Side-chain swaps in a minibinder for 8-oxo-dGTP diphosphatase

The target, 8-oxo-dGTP diphosphatase from Desulfovibrionaceae: MVDASGALLVVAGVVWRDGRFLGVERPAGKAHAGWWEFPGGKVEPGESLAAALVRELEEELSFTATRLAFWREKRFDYPQGPVLLHFFHVTDFTGEVIPREGQRFAWFTPGQADASIFLPANADIVPALCWPL

The starting binder, 94 residues long: QVRVEFTPAQIEFLERAKRLLRRALRSGGQSRERRRRLREALALIEEFQRLRREQRADRRSGRSSRSRAERAEMADRIPRIYSRLQRELELLAQ

Backbone model:
Amino acid sequence: MVDASGALLVVAGVVWRDGRFLGVERPAGKAHAGWWEFPGGKVEPGESLAAALVRELEEELSFTATRLAFWREKRFDYPQGPVLLHFFHVTDFTGEVIPREGQRFAWFTPGQADASIFLPANADIVPALCWPL
Amino acid sequence: QVRVEFTPAQIEFLERAKRLLRRALRSGGQSRERRRRLREALALIEEFQRLRREQRADRRSGRSSRSRAERAEMADRIPRIYSRLQRELELLAQ
């Protein structure tokens, strides 16, 4: 789904547990394998931003987000076209983090996380994170 | 059903921005283009606040006349207006 400017609509979640945020390593066989990112994906037609994030988290990581706080929008220009990323804080969820593709994940401490291991589109997001919100 | 919220810092930021935009519009000395952008940013803040108040009122009462689909559409509009507002405020800072 695209916005009025033609940018692809994408959602991403900063998932919090015990004052730390979730990062997920991109799996082998995908572009940028080994880089860390925030979980999320494309918004489907007819889907709200919040619904898209809940769906993506369930599909990728097997848990159900129950409380979101919208944080910010960020445009990123990929070679294949512009993307409009919508970041939400996920402040409550049920279930366990179980990656559906076996990807690695870790809980990072805000202020101590190494931003250089995260995808360039997210590199300015990591140093901006703080807890509590 | 997932709850979507905004942080107290985000809400306070918008209140401060609204006050500053109103002051800038009153002071004069702005180009026509800049005044238009100031007015647009202010309108976005006011629409965000109105929609948010309506959404919160619906959640409290449980007797809203809005359908499930209408509430979902309103819930989607609020973050999109906030995102547009962020872009407008960045442009005004240049």
């Amino acid at each position: 789904m695209v916005d009025a400017s033609g940018a692809l609509l994408v959602v991403a979640g900063v998932v919090w547990r015990d004052g730390r945020f979730l990062g997920v390593e991109r799996p082998a066989g995908k572009a940028h394998a080994g880089w860390w990112e925030f979980p999320g994906g494309k918004v489907e037609p007819g889907e709200s931003l919040a619904a898209a994030l809940v769906r993506e988290l369930e599909e990728e990581l097997s848990f159900t987000a129950t409380r979101l706080a919208f944080w910010r929008e960020k445009r990123f220009d990929y070679p294949q076209g512009p993307v409009l990323l919508h970041f939400f804080h996920v402040t409550d969820f049920t279930g366990e983090v179980i990656p559906r593709e076996g990807q690695r994940f870790a809980w990072f401490t805000p202020g101590q996380a190494d931003a250089s291991i995260f995808l360039p589109a997210n590199a300015d997001i990591v140093p901006a994170l703080c807890w509590p919100l | 059903q997932v709850r979507v919220e905004f942080t107290p810092a985000q809400i306070e930021f918008l209140e401060r921005a609204k006050r500053l935009l109103r002051r800038a519009l009153r002071s004069g000395g702005q180009s026509r283009e800049r005044r238009r952008r100031l007015r647009e940013a202010l309108a976005l803040i006011e629409e965000f606040q109105r929609l948010r108040r309506e959404q919160r009122a619906d959640r409290r009462s449980g007797r809203s006349s809005r359908s499930r689909a209408e509430r979902a559409e309103m819930a989607d509009r609020i973050p999109r207006i906030y995102s547009r507002l962020q872009r407008e405020l960045e442009l005004l800072a240049q």

The site on the target includes strand residues A65 to W71, E73, H86, F88, H89 and T91, helix residues L49, A50 and V54, and loop residues S48 and L133. No structure or effect described here was measured; all are predicted. Each variant is compared with the template, the best design so far. The first template is the starting binder, which cannot be placed reliably on the target.

Consider P79V. The predicted call is that it greatly enhances binding. The binder now has a defined position, with V79, in its third helix, resting against target F70 and F88. Proline lacks the amide hydrogen a helix needs, so valine probably both regularizes the helix and offers a nonpolar surface to these rings. This variant becomes the template.

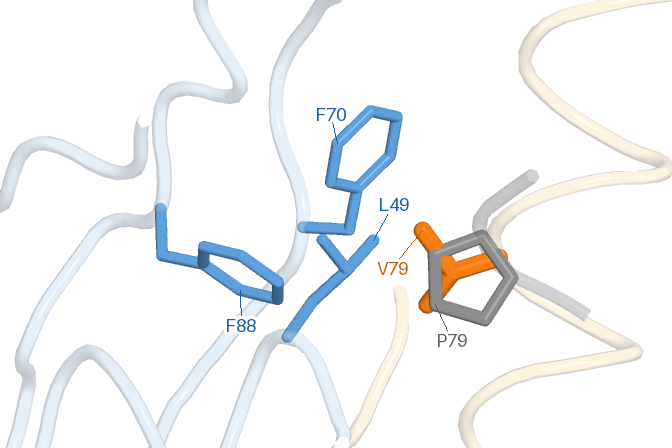
P79V beside target L49, F70 and F88, with the old side chain gray, the new one orange and target residues blue. These views use one predicted model apiece and draw its polar contacts as dashes; the text follows the consensus of the predictions, so the two can differ.

R3V+R80K yields a predicted binder equivalent to the template. On the binder's strand, valine removes a positive charge near target R67 and keeps the backbone hydrogen bonds to target T66 and L68. Neither residue at binder position 80 has a lasting contact, while binder Q86 comes to lie against target R72. Relieving the repulsion brings no evident net gain, and the template stays.

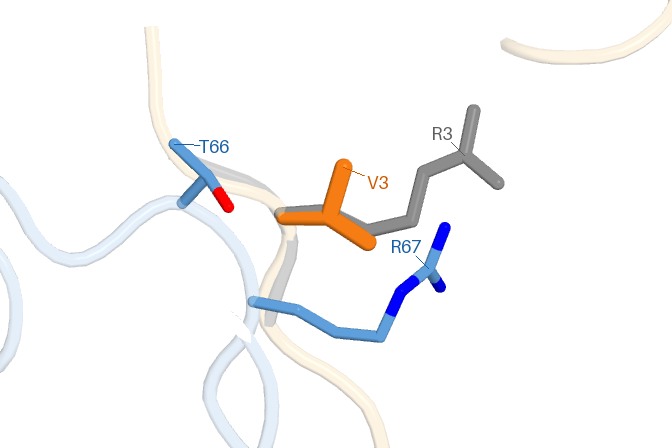
R3V with target T66 and R67.

With D76M+V79L, predicted binding goes down sharply. Binder D76 lies against target S48 and hydrogen-bonds to the backbone of target L49; methionine touches both residues but loses that bond. Leucine at 79 meets the same target rings as valine, F70 and F88. The lost bond, crowding by the larger leucine, or both may be responsible.

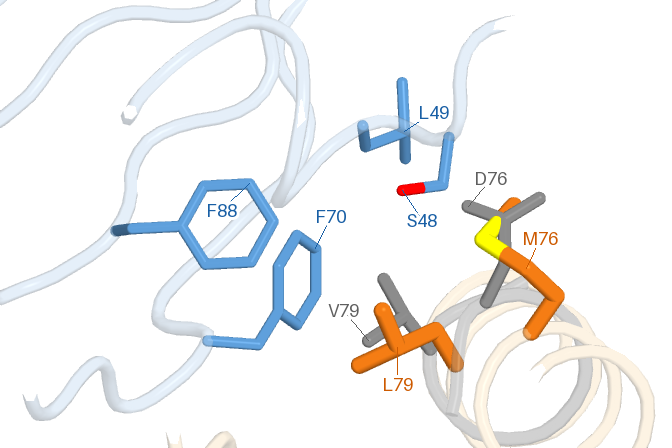
V79L and D76M with target S48, L49, F70 and F88.

For T7M+R87K, the prediction is enhanced binding. In the loop after the binder's strand, T7 touches target L133, and the longer, nonpolar methionine reaches target A69 as well. K87 gives up the arginine's salt bridge to target E73, and binder R3 loses its backbone bond to target T66. However, binder V4 gains target F88, and binder D76 and V79 settle against target L49. Added nonpolar contact may outweigh the losses, though neither swap is tested alone. Both enter the template.

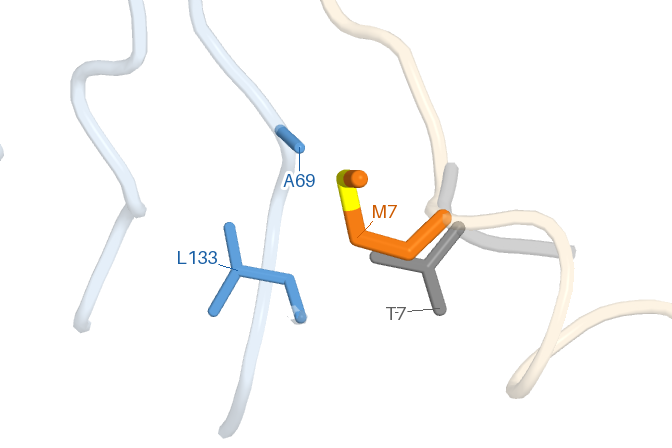
T7M with target A69 and L133.

R63G gives a binder computed to match the template. This binder loop position makes no persistent contact as arginine or glycine, which probably explains why removing the whole side chain matters so little. The swap is not kept.

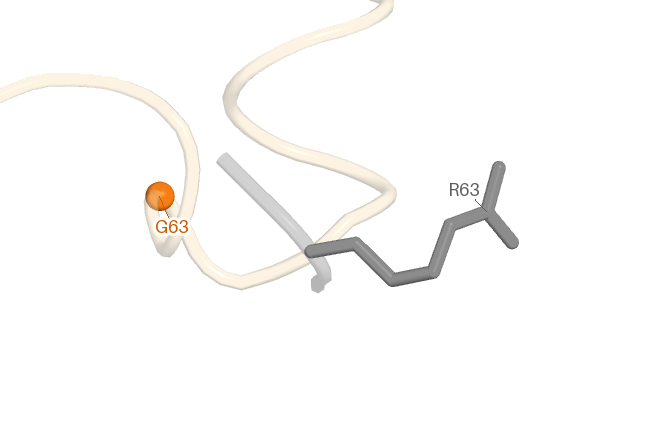
R63G, with the old binder laid onto the new pose and no target residue close enough to draw.

Under R3V+D76N, modelled binding falls. Binder position 3 only grazes target L68 either way. N76 keeps the contacts with target S48 and L49, including the hydrogen bond. Binder V2 moves from target T66 and L68 to A50, and binder A72 gains target S48. Target L49 lies at the start of a helix, where exposed backbone amides favor a negative charge, so neutral asparagine may be a poorer partner than aspartate.

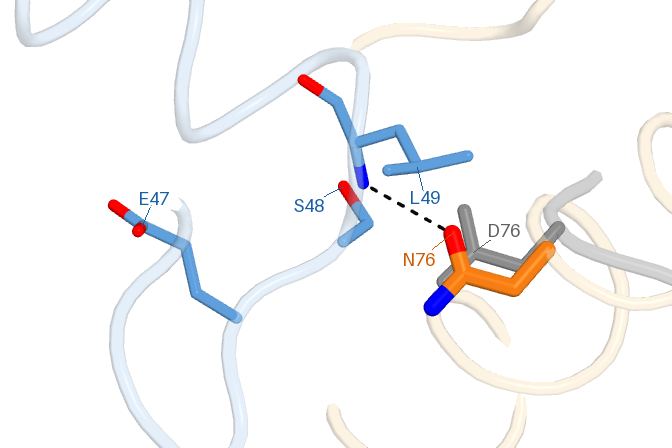
D76N with target E47, S48 and L49.

Take R3V+E15D. The predicted call is no real change in binding. V3 forms a backbone hydrogen bond with target L68, which the arginine merely brushes, and binder position 15, in the first helix, stays out of contact. The template stands. Since R3V is tolerated here, D76N is the likelier cause of the preceding decline.

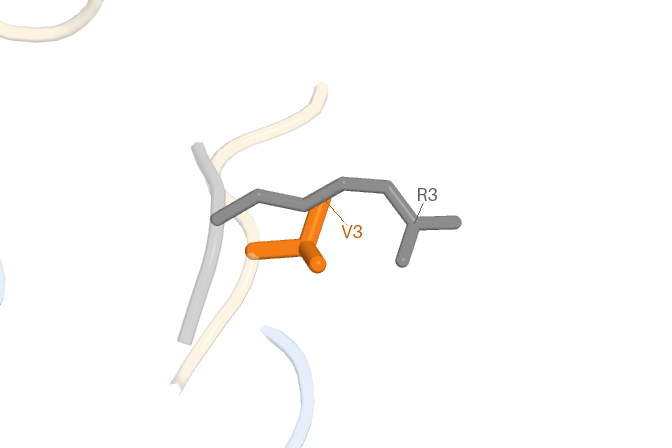
R3V, with no target residue near enough to be shown.

V2L+Q10W yields a looser binder in the model. Leucine retains valine's contacts with target V54, T66 and L68. In the binder's first helix, Q10 hydrogen-bonds to the backbone of target F70, whereas tryptophan finds no stable partner. Nearby, binder R3 gains target T66 and R67, M7 trades target A69 for W71, and V4 leaves target F88. Losing glutamine's polar contact is a plausible cost, but the extra bulk at position 2 may also count.

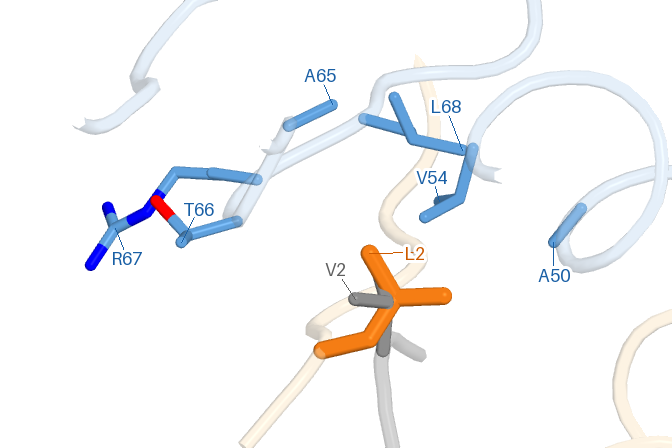
V2L with target A50, V54, A65, T66, R67 and L68.

With Q10N+Y82L, expected binding drops steeply, and the binder can no longer be positioned with confidence. In the template, both replaced residues engage target F70: Q10 bonds to its backbone and Y82 lies against it. Asparagine may be too short for the first role and leucine a poor substitute for a ring in the second, but the pair does not separate these explanations.

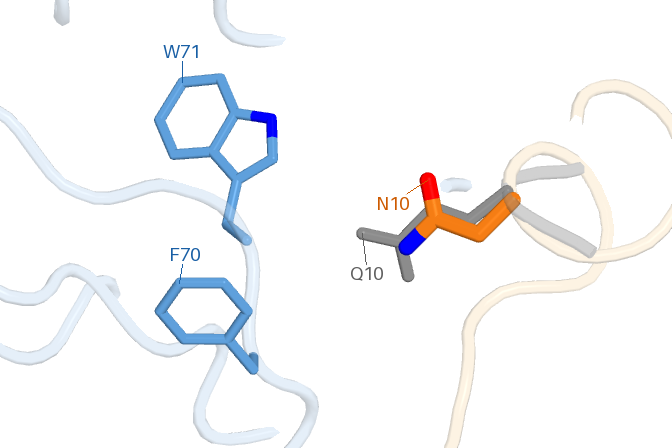
Q10N with target F70 and W71.

For E5N+A72L, the prediction is essentially unchanged binding. Binder N5 loses glutamate's salt bridge to target R67 but preserves the backbone bonds to target L68 and F70. Binder L72 skims target A50 and A51 in addition to S48. Other contacts rearrange: binder R3 bonds to target T66, M7 moves from target A69 to W71 and H89, V4 leaves target F88, and Q10 loses its bond to target F70. The salt bridge appears dispensable in this setting. Neither swap is kept.

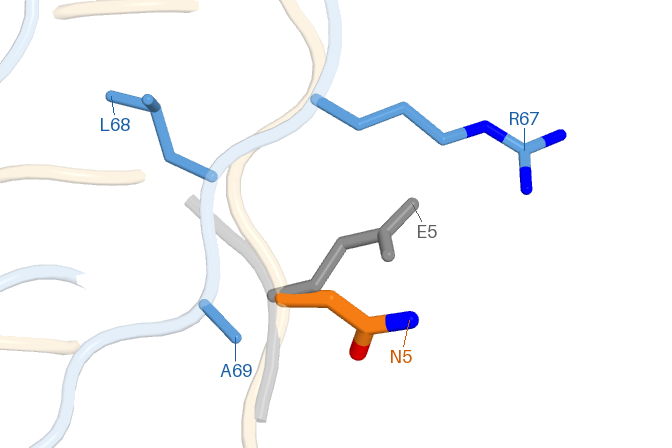
E5N with target R67, L68 and A69.

S61V produces a predicted equal of the template. Neither the polar serine nor the nonpolar valine engages the target from this spot in the binder's second helix, and the template stays.

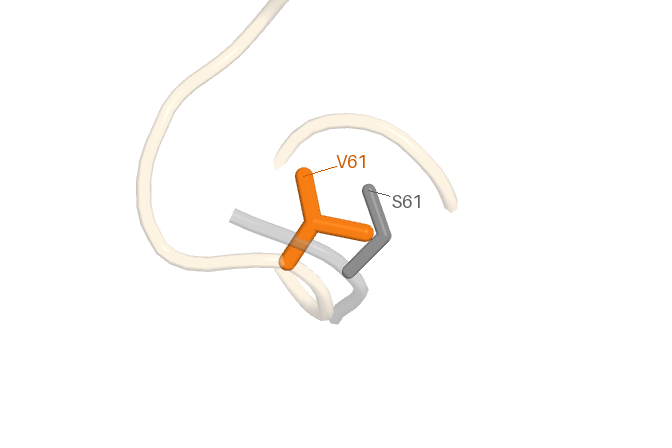
S61V, which has no target residue within drawing range.

With E5P, predicted binding goes far down, and no dependable placement remains. The backbone of binder E5 pairs with target L68 and F70, as neighboring strands do in a sheet. Proline cannot donate a backbone hydrogen bond and tends to distort strands. Because asparagine is tolerated here without the salt bridge, disrupted strand pairing is the likely explanation.

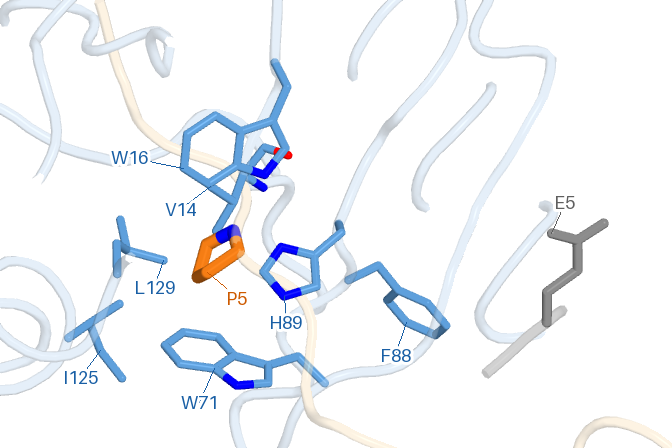
E5P, with the variant laid onto the earlier design's pose and target V14, W16, W71, F88, H89, I125 and L129 drawn.

Consider R37W+Q86K. The predicted call is reduced binding. Binder position 37, in the second helix, is out of contact before and after. Binder Q86 hydrogen-bonds to the backbone of target W71, and lysine does not. Binder Q10 picks up a bond to that backbone, R3 bonds to target T66, M7 exchanges target A69 for H89, and V4 leaves target F88. The loss at 86 is the more direct explanation, though tryptophan could affect the binder's own fold.

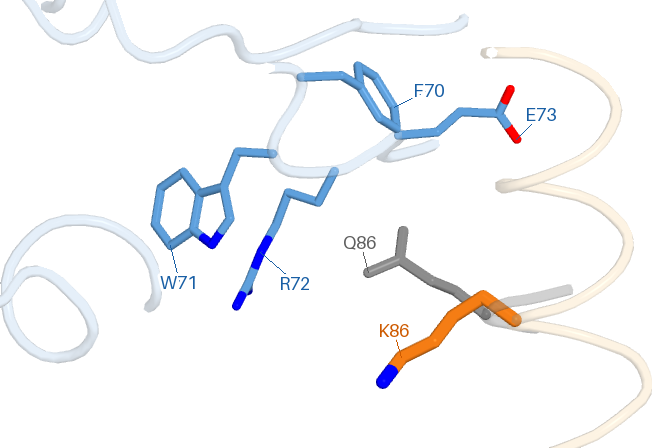
Q86K with target F70, W71, R72 and E73.

E5L+D76Y yields a binder expected to hold more loosely. Binder L5 keeps the strand pairing and replaces the salt bridge to target R67 with simple contact. Binder Y76 touches target L49 but loses the hydrogen bond and the contact with target S48. Binder R80 gains a salt bridge to target E73, while V4 leaves target F88. Given the earlier tolerance of asparagine at 5, the loss of aspartate at 76 is the stronger suspect.

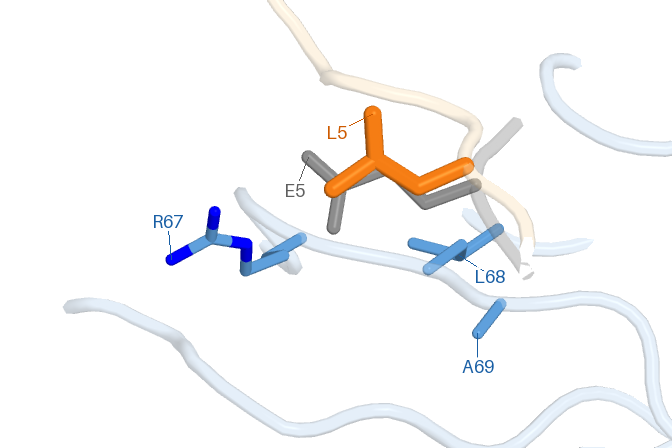
E5L with target R67, L68 and A69.

With R3V+I78M, modelled binding goes up. Where binder R3 only grazes target L68, V3 makes backbone bonds to target T66 and L68 and rests against target R67. Valine suits strands and brings no charge to repel that arginine. Binder M7 and Q10 gain target W71 and V79 gains target F88, while V4 leaves F88 and M7 leaves target A69. Position 78 has no lasting contact as either residue, yet earlier pairs containing R3V bring no gain, so methionine may help indirectly. The contacts cannot apportion the credit. Both swaps enter the template.

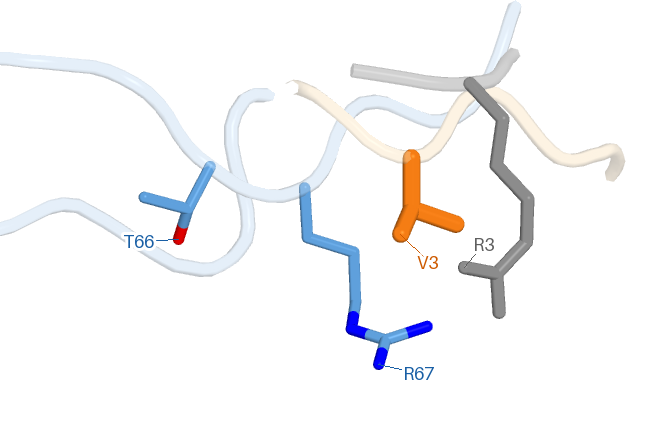
R3V alongside target T66 and R67.

For R56Q+D76N, the prediction is weaker binding. Binder position 56 stays clear of the target. N76 keeps its contact with target S48 and its bond to the backbone of target L49, but no longer nestles against L49, and binder M7 loses target W71. Again, the hydrogen bond without the charge seems insufficient.

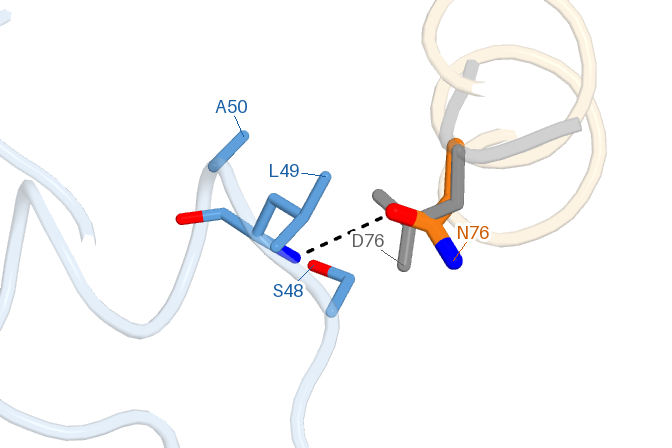
D76N with target S48, L49 and A50.

I81A gives a binder computed to be about as good as the template. Although it shares a helix with binder V79 and Y82, position 81 holds no contact as either residue. Binder V3 loses its contact with target R67 at no evident cost. The swap is not kept.

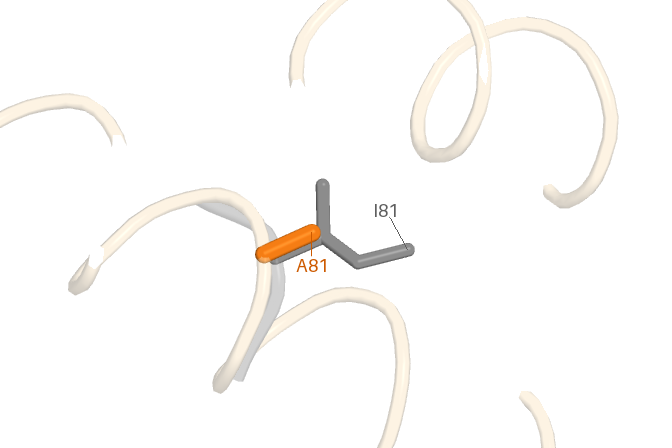
I81A, with no target residue close enough to appear.

Under K18E+D76N, predicted binding declines. The charge reversal at binder position 18 involves no persistent target contact. N76 again keeps target S48 and the hydrogen bond but loses its close fit against target L49. D76N accompanies a decline with each different partner, which strengthens the inference that aspartate matters, although the swap is never tested alone.

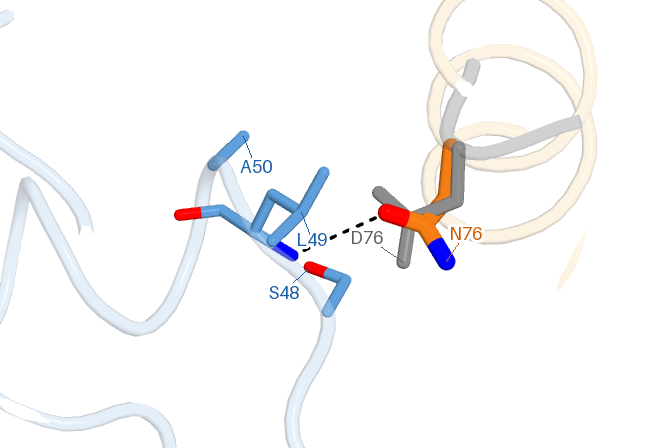
D76N beside target S48, L49 and A50.

The best design overall carries R3V+T7M+I78M+V79 in place of P79, together with R87K. It has a confidently modelled interface and is predicted to bind far better than the starting binder.

Its sequence: QVVVEFMPAQIEFLERAKRLLRRALRSGGQSRERRRRLREALALIEEFQRLRREQRADRRSGRSSRSRAERAEMADRMVRIYSRLQKELELLAQ

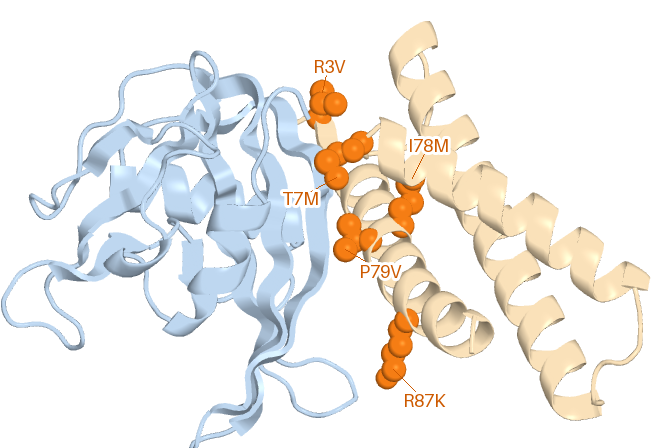
The whole final complex, with the target pale blue, the binder pale orange and side chains that differ from the start as orange spheres.

The predictions favor a binder that lays a strand along target T66 to F70, paired through the backbone at binder positions 3 and 5. Valine suits position 3, and position 5 needs a free backbone amide more than it needs a salt bridge to target R67. Around the strand, the favored design has nonpolar side chains: V2 against target V54, T66 and L68, F6 against target F70, and M7 against target W71. Glutamine at binder position 10 has the reach to bond with the backbone of target F70 and W71.

On the binder's third helix, the predictions favor a compact nonpolar valine at 79 against target L49, F70 and F88, the only gain traced to a single swap. They also favor aspartate at 76 by target S48 and L49, with tyrosine at 82 against target F70 and serine at 83 beside target E73. Proline at 5 or 79 is the clearest thing to avoid. Replacing D76, Q10, Y82 or Q86, or enlarging V2 or V79, also looks risky, though that evidence comes from paired swaps. The swaps at 61, 63 and 81, which make no target contact, leave predicted binding about where it was.